The starting design is an 87-residue helical minibinder modelled against MobC, a plasmid mobilization relaxosome protein from Campylobacterales.

Target sequence: MGTIRVYLNEREQKQLKKLSLKRNESQSAVIRKLISIEKYAKTLEVLEKNNEINVEYLYHIAQCGNNLNQIAYHLNIGIESPYQTENRLPKLINELTQILNEHQEQIKNKAIKTNINKKIKRLNNETLQEKEMAQGEEI

Starting binder sequence: SEKKFRLQILKAIFLAALIMFLIESDEFSDDEIEELYIEAIKWGQGDPPSPKLKKFLKSPEFISKVKKYFPNLDLEKHKDDIEEVLS

In silico complex, binder last:
Amino acid sequence: MGTIRVYLNEREQKQLKKLSLKRNESQSAVIRKLISIEKYAKTLEVLEKNNEINVEYLYHIAQCGNNLNQIAYHLNIGIESPYQTENRLPKLINELTQILNEHQEQIKNKAIKTNINKKIKRLNNETLQEKEMAQGEEI
Amino acid sequence: SEKKFRLQILKAIFLAALIMFLIESDEFSDDEIEELYIEAIKWGQGDPPSPKLKKFLKSPEFISKVKKYFPNLDLEKHKDDIEEVLS
Repeated sequence: MGTIRVYLNEREQKQLKKLSLKRNESQSAVIRKLISIEKYAKTLEVLEKNNEINVEYLYHIAQCGNNLNQIAYHLNIGIESPYQTENRLPKLINELTQILNEHQEQIKNKAIKTNINKKIKRLNNETLQEKEMAQGEEI
Repeated sequence: SEKKFRLQILKAIFLAALIMFLIESDEFSDDEIEELYIEAIKWGQGDPPSPKLKKFLKSPEFISKVKKYFPNLDLEKHKDDIEEVLS
């Protein structure tokens, strides 16, 4: 068991402290949980790009994935999950379905807005690239 | 029952994997992906999976994602239960 030193900027430190307090967990425990969801990193990156204000949404999806993977381990070895309640699995399925429905709606709305934003971003990148090339040519 | 619980777990796992796959595919403008969204929502709401959704959930492409997202799940050991969930 070892320790490591990491550098976090002020924003990252603030966010880690907020997560630690909100979840009533040590900062170390929060970090270990975030590391455990690395296998969902691609999914989290897409959600972050599409949803600037829903950090809890990203965290919730990854935690559902970790919980289900833990339950899958119990399923493999023939042990029923000890934390199944009458409402927990149906509630989880309903929550997953709501995530899918909300994401579909965001894609529909964002497709219109994103096409405009992608065109603007492409034009801005081309302008910046042309400016950089013009500066290099003068120099 | 024990079997009902197992089937609910497997449905939740496959639904979660499907959600992650569809989120990662949000750059696709393919009509097939849009239809999968609709069919996935219906399946999560309690409808049996459509033939098209069933075919996709059994595809090698999707199964490789299930293995990636849920490495603890032994698909071969639970193949009969998985077939039942997807029926």

The binder's first helix lays I9, I13, L15, A16 and I19 along a hydrophobic surface that includes target L68, L75, L89, L96 and L100. From the second helix, Y37 hydrogen-bonds to target H103, while binder residues 70 to 78 cover the target helix around N69 and N76. All structures and outcomes here are computed from predicted models of the interface, not measured.

## Variant 1

A16→Y + L22→S + I33→V ranks better than the start and becomes the working design. In the binder's first helix, A16 reaches only target L96, whereas tyrosine also lies against I61, C64, G65 and L68. Binder S22 stays peripheral, and V33 gains target I107. The ring plausibly fills vacant hydrophobic space, although its contribution is not isolated.

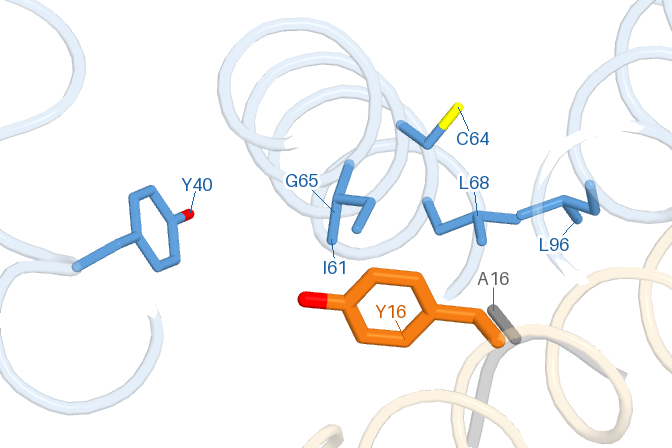
A16→Y, with the old side chain in gray, the new one in orange, and target residues including I61, L68 and L96 in blue. In every panel, a dashed line is a polar contact in that particular model; the text follows the consensus of the predictions, so the two can differ.

## Variant 2

F5→M + L15→P is strongly disfavored by the calculation, and no reliable binding arrangement emerges. In the working design, F5 rests on target Q84 and L89, and L15 on target L96. Proline lacks a backbone amide hydrogen and probably disrupts the binder's first helix.

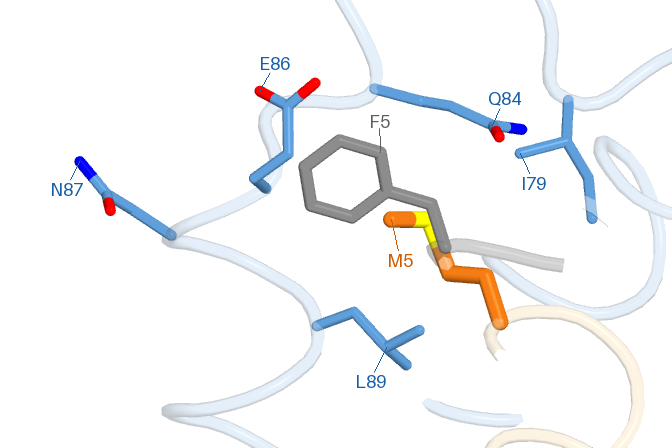
F5→M with target Q84, E86 and L89.

## Variant 3

L10→I leaves the ranking essentially unchanged and is not kept. This first-helix leucine sits against target L75, which isoleucine only grazes, suggesting that this particular contact matters little.

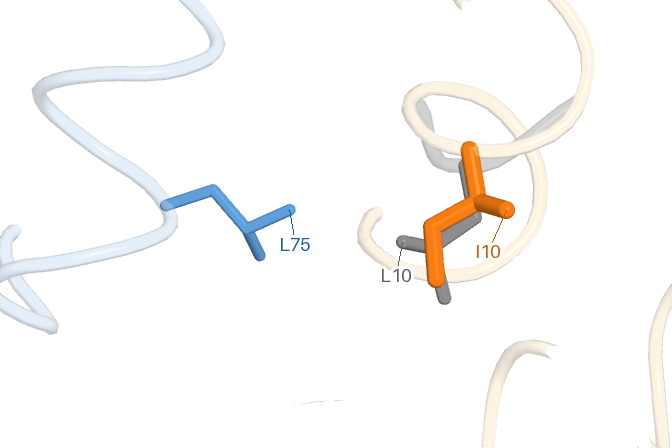
L10→I beside target L75.

## Variant 4

I19→T + D30→L + F70→L ranks about level with the working design and is set aside. Binder T19 withdraws from target L96, I99 and L100, and L30 gives up a salt bridge to target K110. In the binder loop, L70 still covers target L68 and N69. Gains elsewhere, including a hydrogen bond from the binder's S22 backbone to target H103, may offset the losses.

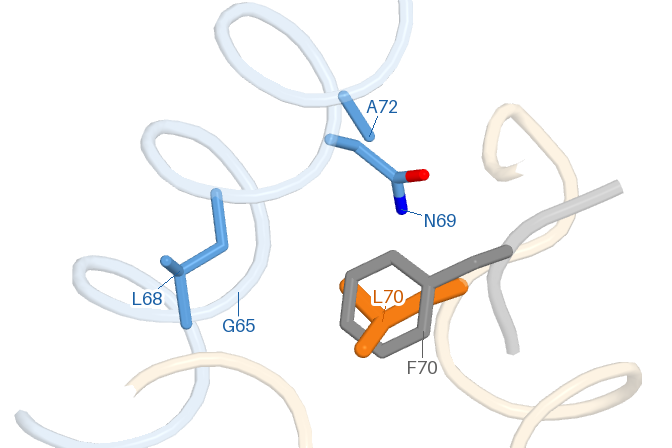
F70→L with target L68, N69 and A72.

## Variant 5

I23→E + G44→L + F70→L ranks far worse. Binder E23 keeps target L47 and adds a hydrogen bond to H103, binder L44 presses on target I93, and position 70 retains its partners. Since leucine at 70 is tolerated in variant 4, likelier causes are a charge beside hydrophobic surface or crowding at 44.

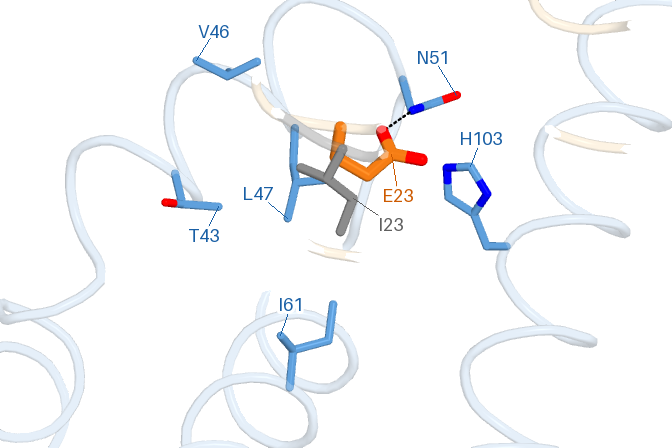
I23→E among target T43, L47 and H103.

## Variant 6

The calculation disfavors A12→T. Alanine in the first helix only brushes target L68, L92 and L96. Threonine contacts them fully, but binder L15 loses target L96. This hydrophobic space may be too tight for a branched side chain, and may suit its hydroxyl poorly.

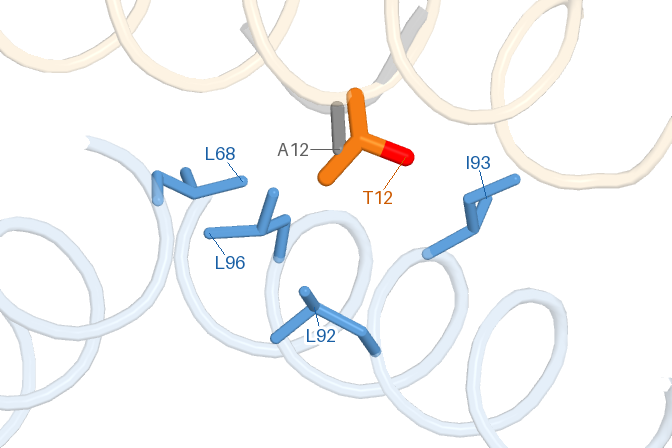
A12→T facing target L68, L92, I93 and L96.

## Variant 7

With F5→L + N72→D, the design ranks worse. Binder position 5 shifts from target Q84 and L89 to I79, P82 and E86, while loop position 72 keeps its backbone hydrogen bond to target N76. Either the shift or the new charge could be responsible.

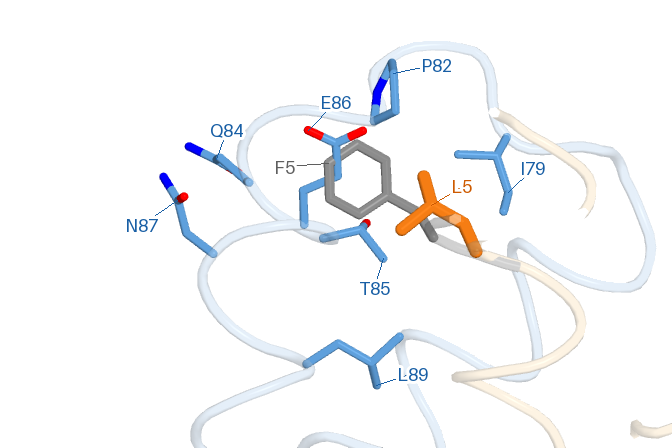
F5→L with target I79, P82, Q84, E86 and L89.

## Variant 8

E34→V + Y69→Q is favored, and both changes join the working design. In the second helix, E34 hydrogen-bonds to target Q104. Valine bonds to it through the backbone and also meets target I107, which may extend the hydrophobic interface. Binder position 69 hardly reaches target N69 in either form, though it may still contribute.

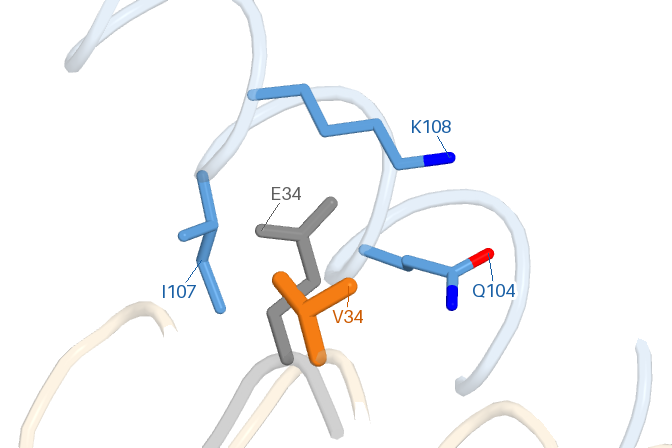
E34→V near target Q104, I107 and K108.

## Variant 9

K11→T makes no appreciable difference and is not adopted. Both side chains lean on target I93 from the first helix, so the lysine's charge appears dispensable.

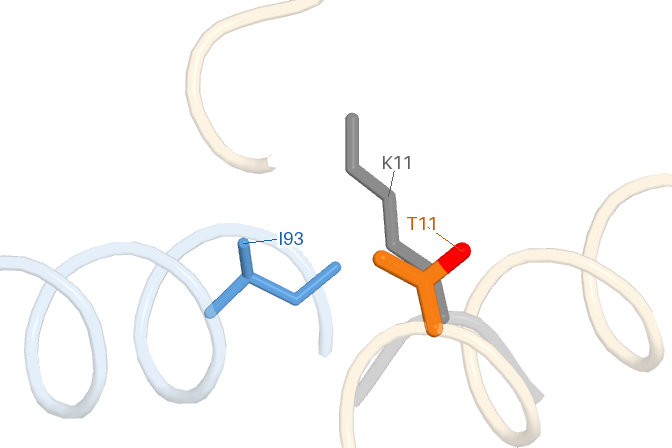
K11→T beside target I93.

## Variant 10

E2→N + I23→W + D74→Q ranks worse. Tryptophan leaves target T43, reaches L58 and I61, and hydrogen-bonds to H103. Binder position 2 remains marginal, and Q74 adds contact with target N76 as binder K77 loses its bond there. The bulky ring may fit poorly, but the changes cannot be separated.

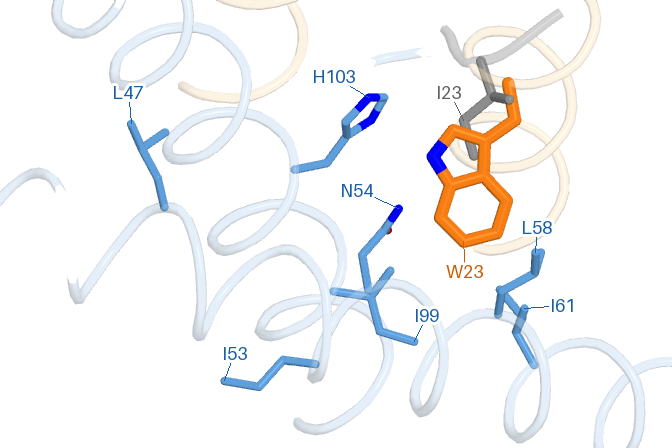
I23→W among target L47, L58, I61 and H103.

## Variant 11

The calculation is indifferent to D74→E, so aspartate stays. Glutamate adds contact with target N76, but this loop position hydrogen-bonds to it through the backbone, which may explain why side-chain length matters little here.

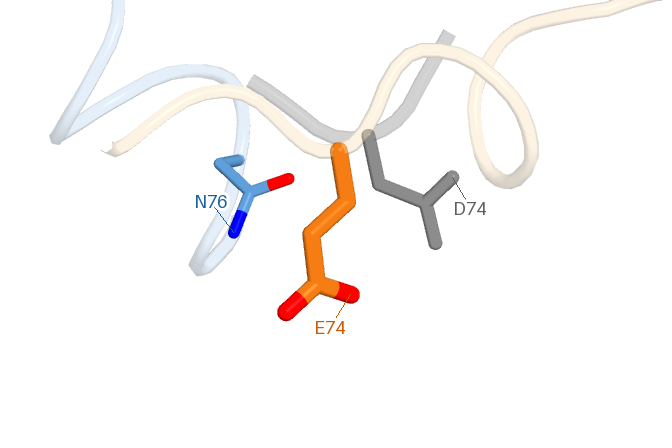
D74→E beside target N76.

## Variant 12

F5→S ranks better and is carried forward. Near the start of the first helix, phenylalanine lies on target Q84 and L89. Serine gives up the leucine contact and hydrogen-bonds to the glutamine, suggesting that a small polar partner suits this spot better than a large ring.

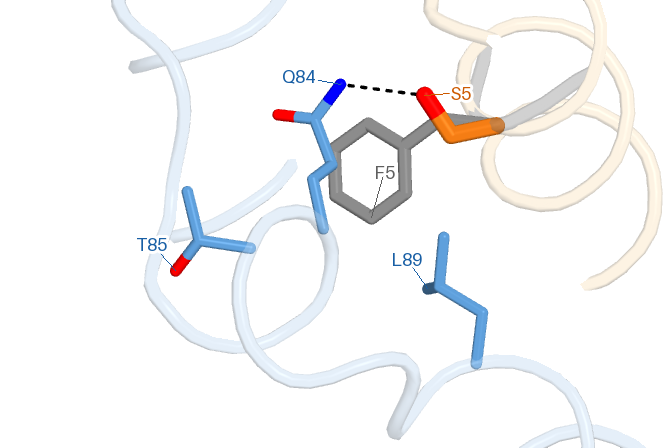
F5→S with target Q84, T85 and L89.

## Variant 13

I13→Y + N72→S + D74→T is heavily disfavored. Binder I13 rests on target A72, whereas tyrosine also reaches L68 and hydrogen-bonds to the backbone of both. Binder S72 trades target Y73 for a backbone bond to N76, and T74 keeps its own. Binder S5 and V34 lose their hydrogen bonds, perhaps because the ring displaces the binder.

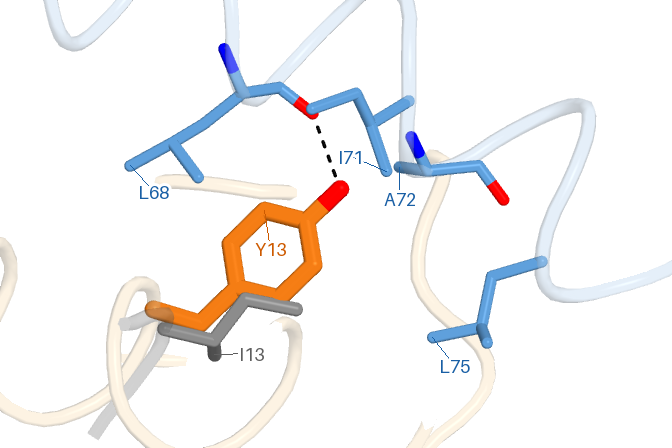
I13→Y against target L68, I71, A72 and L75.

## Variant 14

F70→W ranks worse. This loop phenylalanine covers target L68 and N69. Tryptophan keeps the former, hydrogen-bonds to the latter and adds target A72, yet binder S5 separates from target Q84. Accommodating the larger ring may cost more elsewhere than it gains locally.

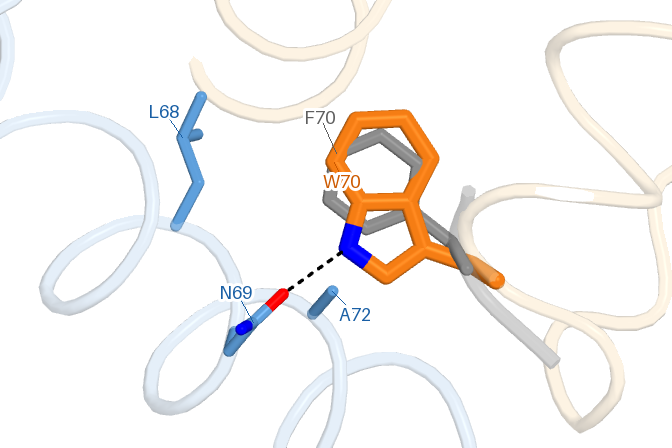
F70→W with target L68, N69 and A72.

## Variant 15

A12→M + D30→Q ranks much worse. Methionine pushes against target L89, L92, I93 and L96, where alanine makes little contact, and binder Q30 loses the salt bridge to target K110. Variant 4 tolerates losing that bridge and variant 6 also enlarges position 12, so crowding there is the likelier cause.

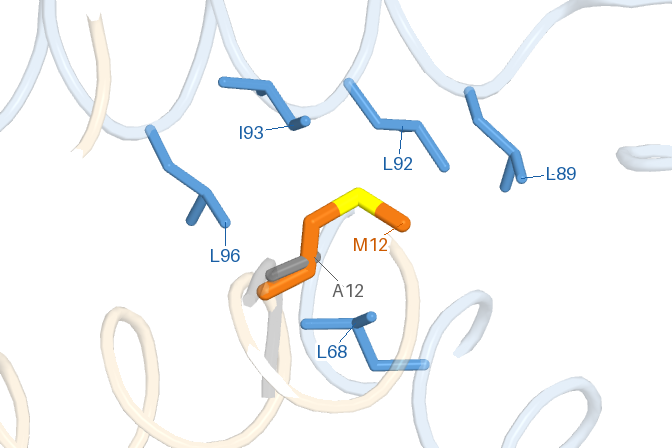
A12→M facing target L89, L92, I93 and L96.

## Variant 16

H78→R is disfavored by the calculation. In the fifth helix, histidine touches target L75 and hydrogen-bonds to N76. Arginine bonds instead to the backbone of target L75, and binder S5 loses target Q84. The shorter histidine appears better matched to this spacing.

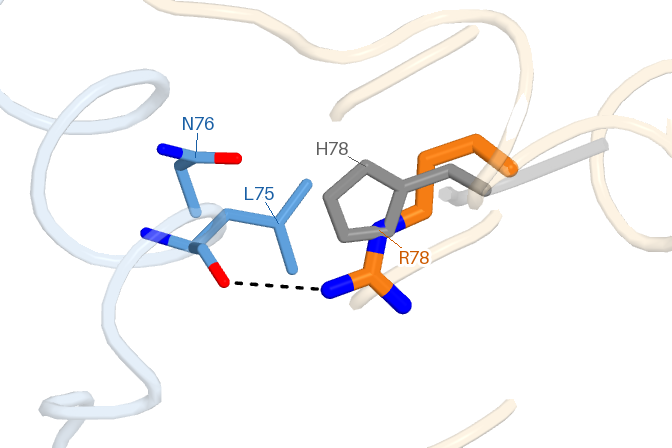
H78→R beside target L75 and N76.

## Variant 17

The pair G44→Q + L73→N ranks worse. Both original binder residues only skim the target. Glutamine in the second helix now meets target I93, and asparagine in the loop hydrogen-bonds to target N76. Binder S5 and Q8, however, lose target Q84 and L89 respectively, suggesting that the first helix shifts.

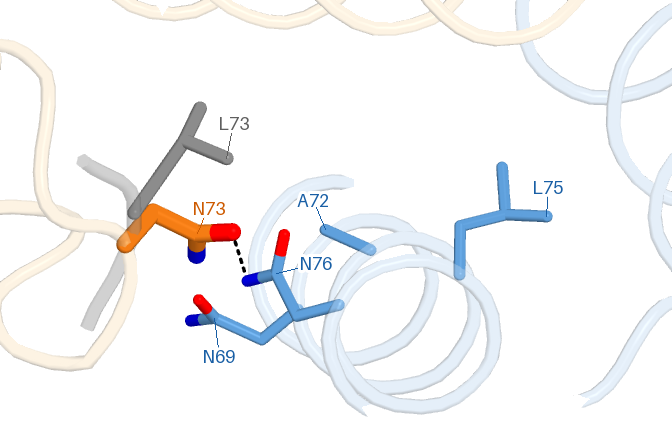
L73→N near target A72, L75 and N76.

## Variant 18

The calculation disfavors Q8→E + Y16→A + Y37→R. Alanine surrenders the ring's packing around target I61 and L68 and its hydrogen bond to target Y40. Binder E8 adds target P90, and the hydrogen bond from position 37 moves from target H103 to Q104. The result fits an important role for binder Y16 without isolating it.

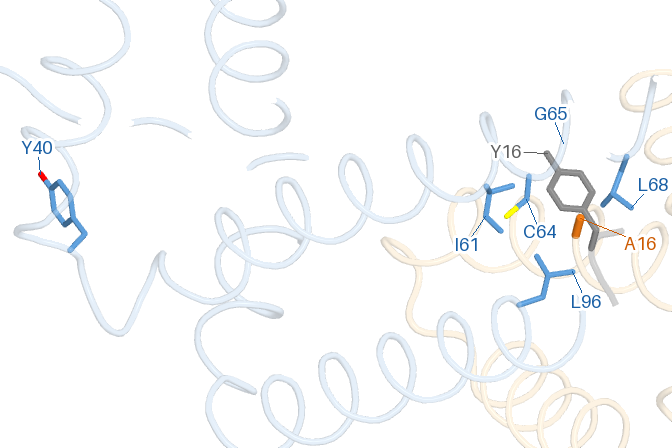
Y16→A with target Y40, I61, L68 and L96.

## Final design and target preferences

The best design is variant 12, which carries F5→S + A16→Y + L22→S + I33→V + E34→V + Y69→Q. It ranks far better than the start, and its interface is predicted with confidence.

Final binder sequence: SEKKSRLQILKAIFLYALIMFSIESDEFSDDEVVELYIEAIKWGQGDPPSPKLKKFLKSPEFISKVKKQFPNLDLEKHKDDIEEVLS

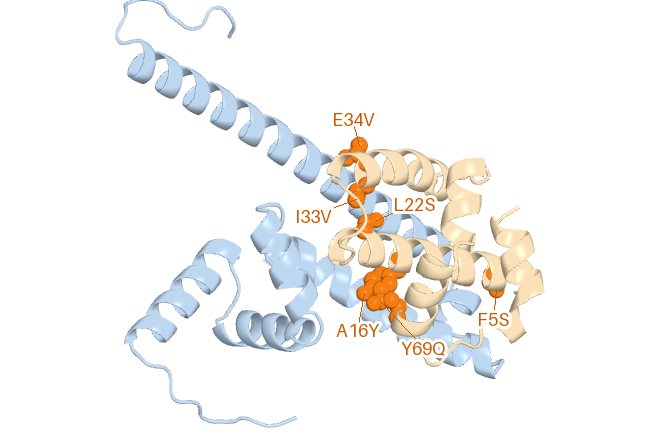
The final complex, with the target in pale blue, the binder in pale orange, and side chains that differ from the start as orange spheres.

The predictions favor a first helix with a hydrophobic face (I9, I13, L15, I19 and I23), a tyrosine at 16 reaching the target surface from I61 to L68, and a small polar residue at 5 paired with target Q84. On the second helix, the favored design places valines 33 and 34 against target I107, and Y37 against target H103. Binder F70 and H78 hold the target around N69 and N76. Of the retained changes, only F5→S is tested alone.

Binder positions 10, 11 and 74 tolerate modest substitutions. The predictions argue against enlarging binder A12, F70 or H78 and, less directly, against bulk at 13 or 44, charge or bulk at 23, and proline within the first helix. A new local contact tends not to be favored when established contacts elsewhere are lost with it.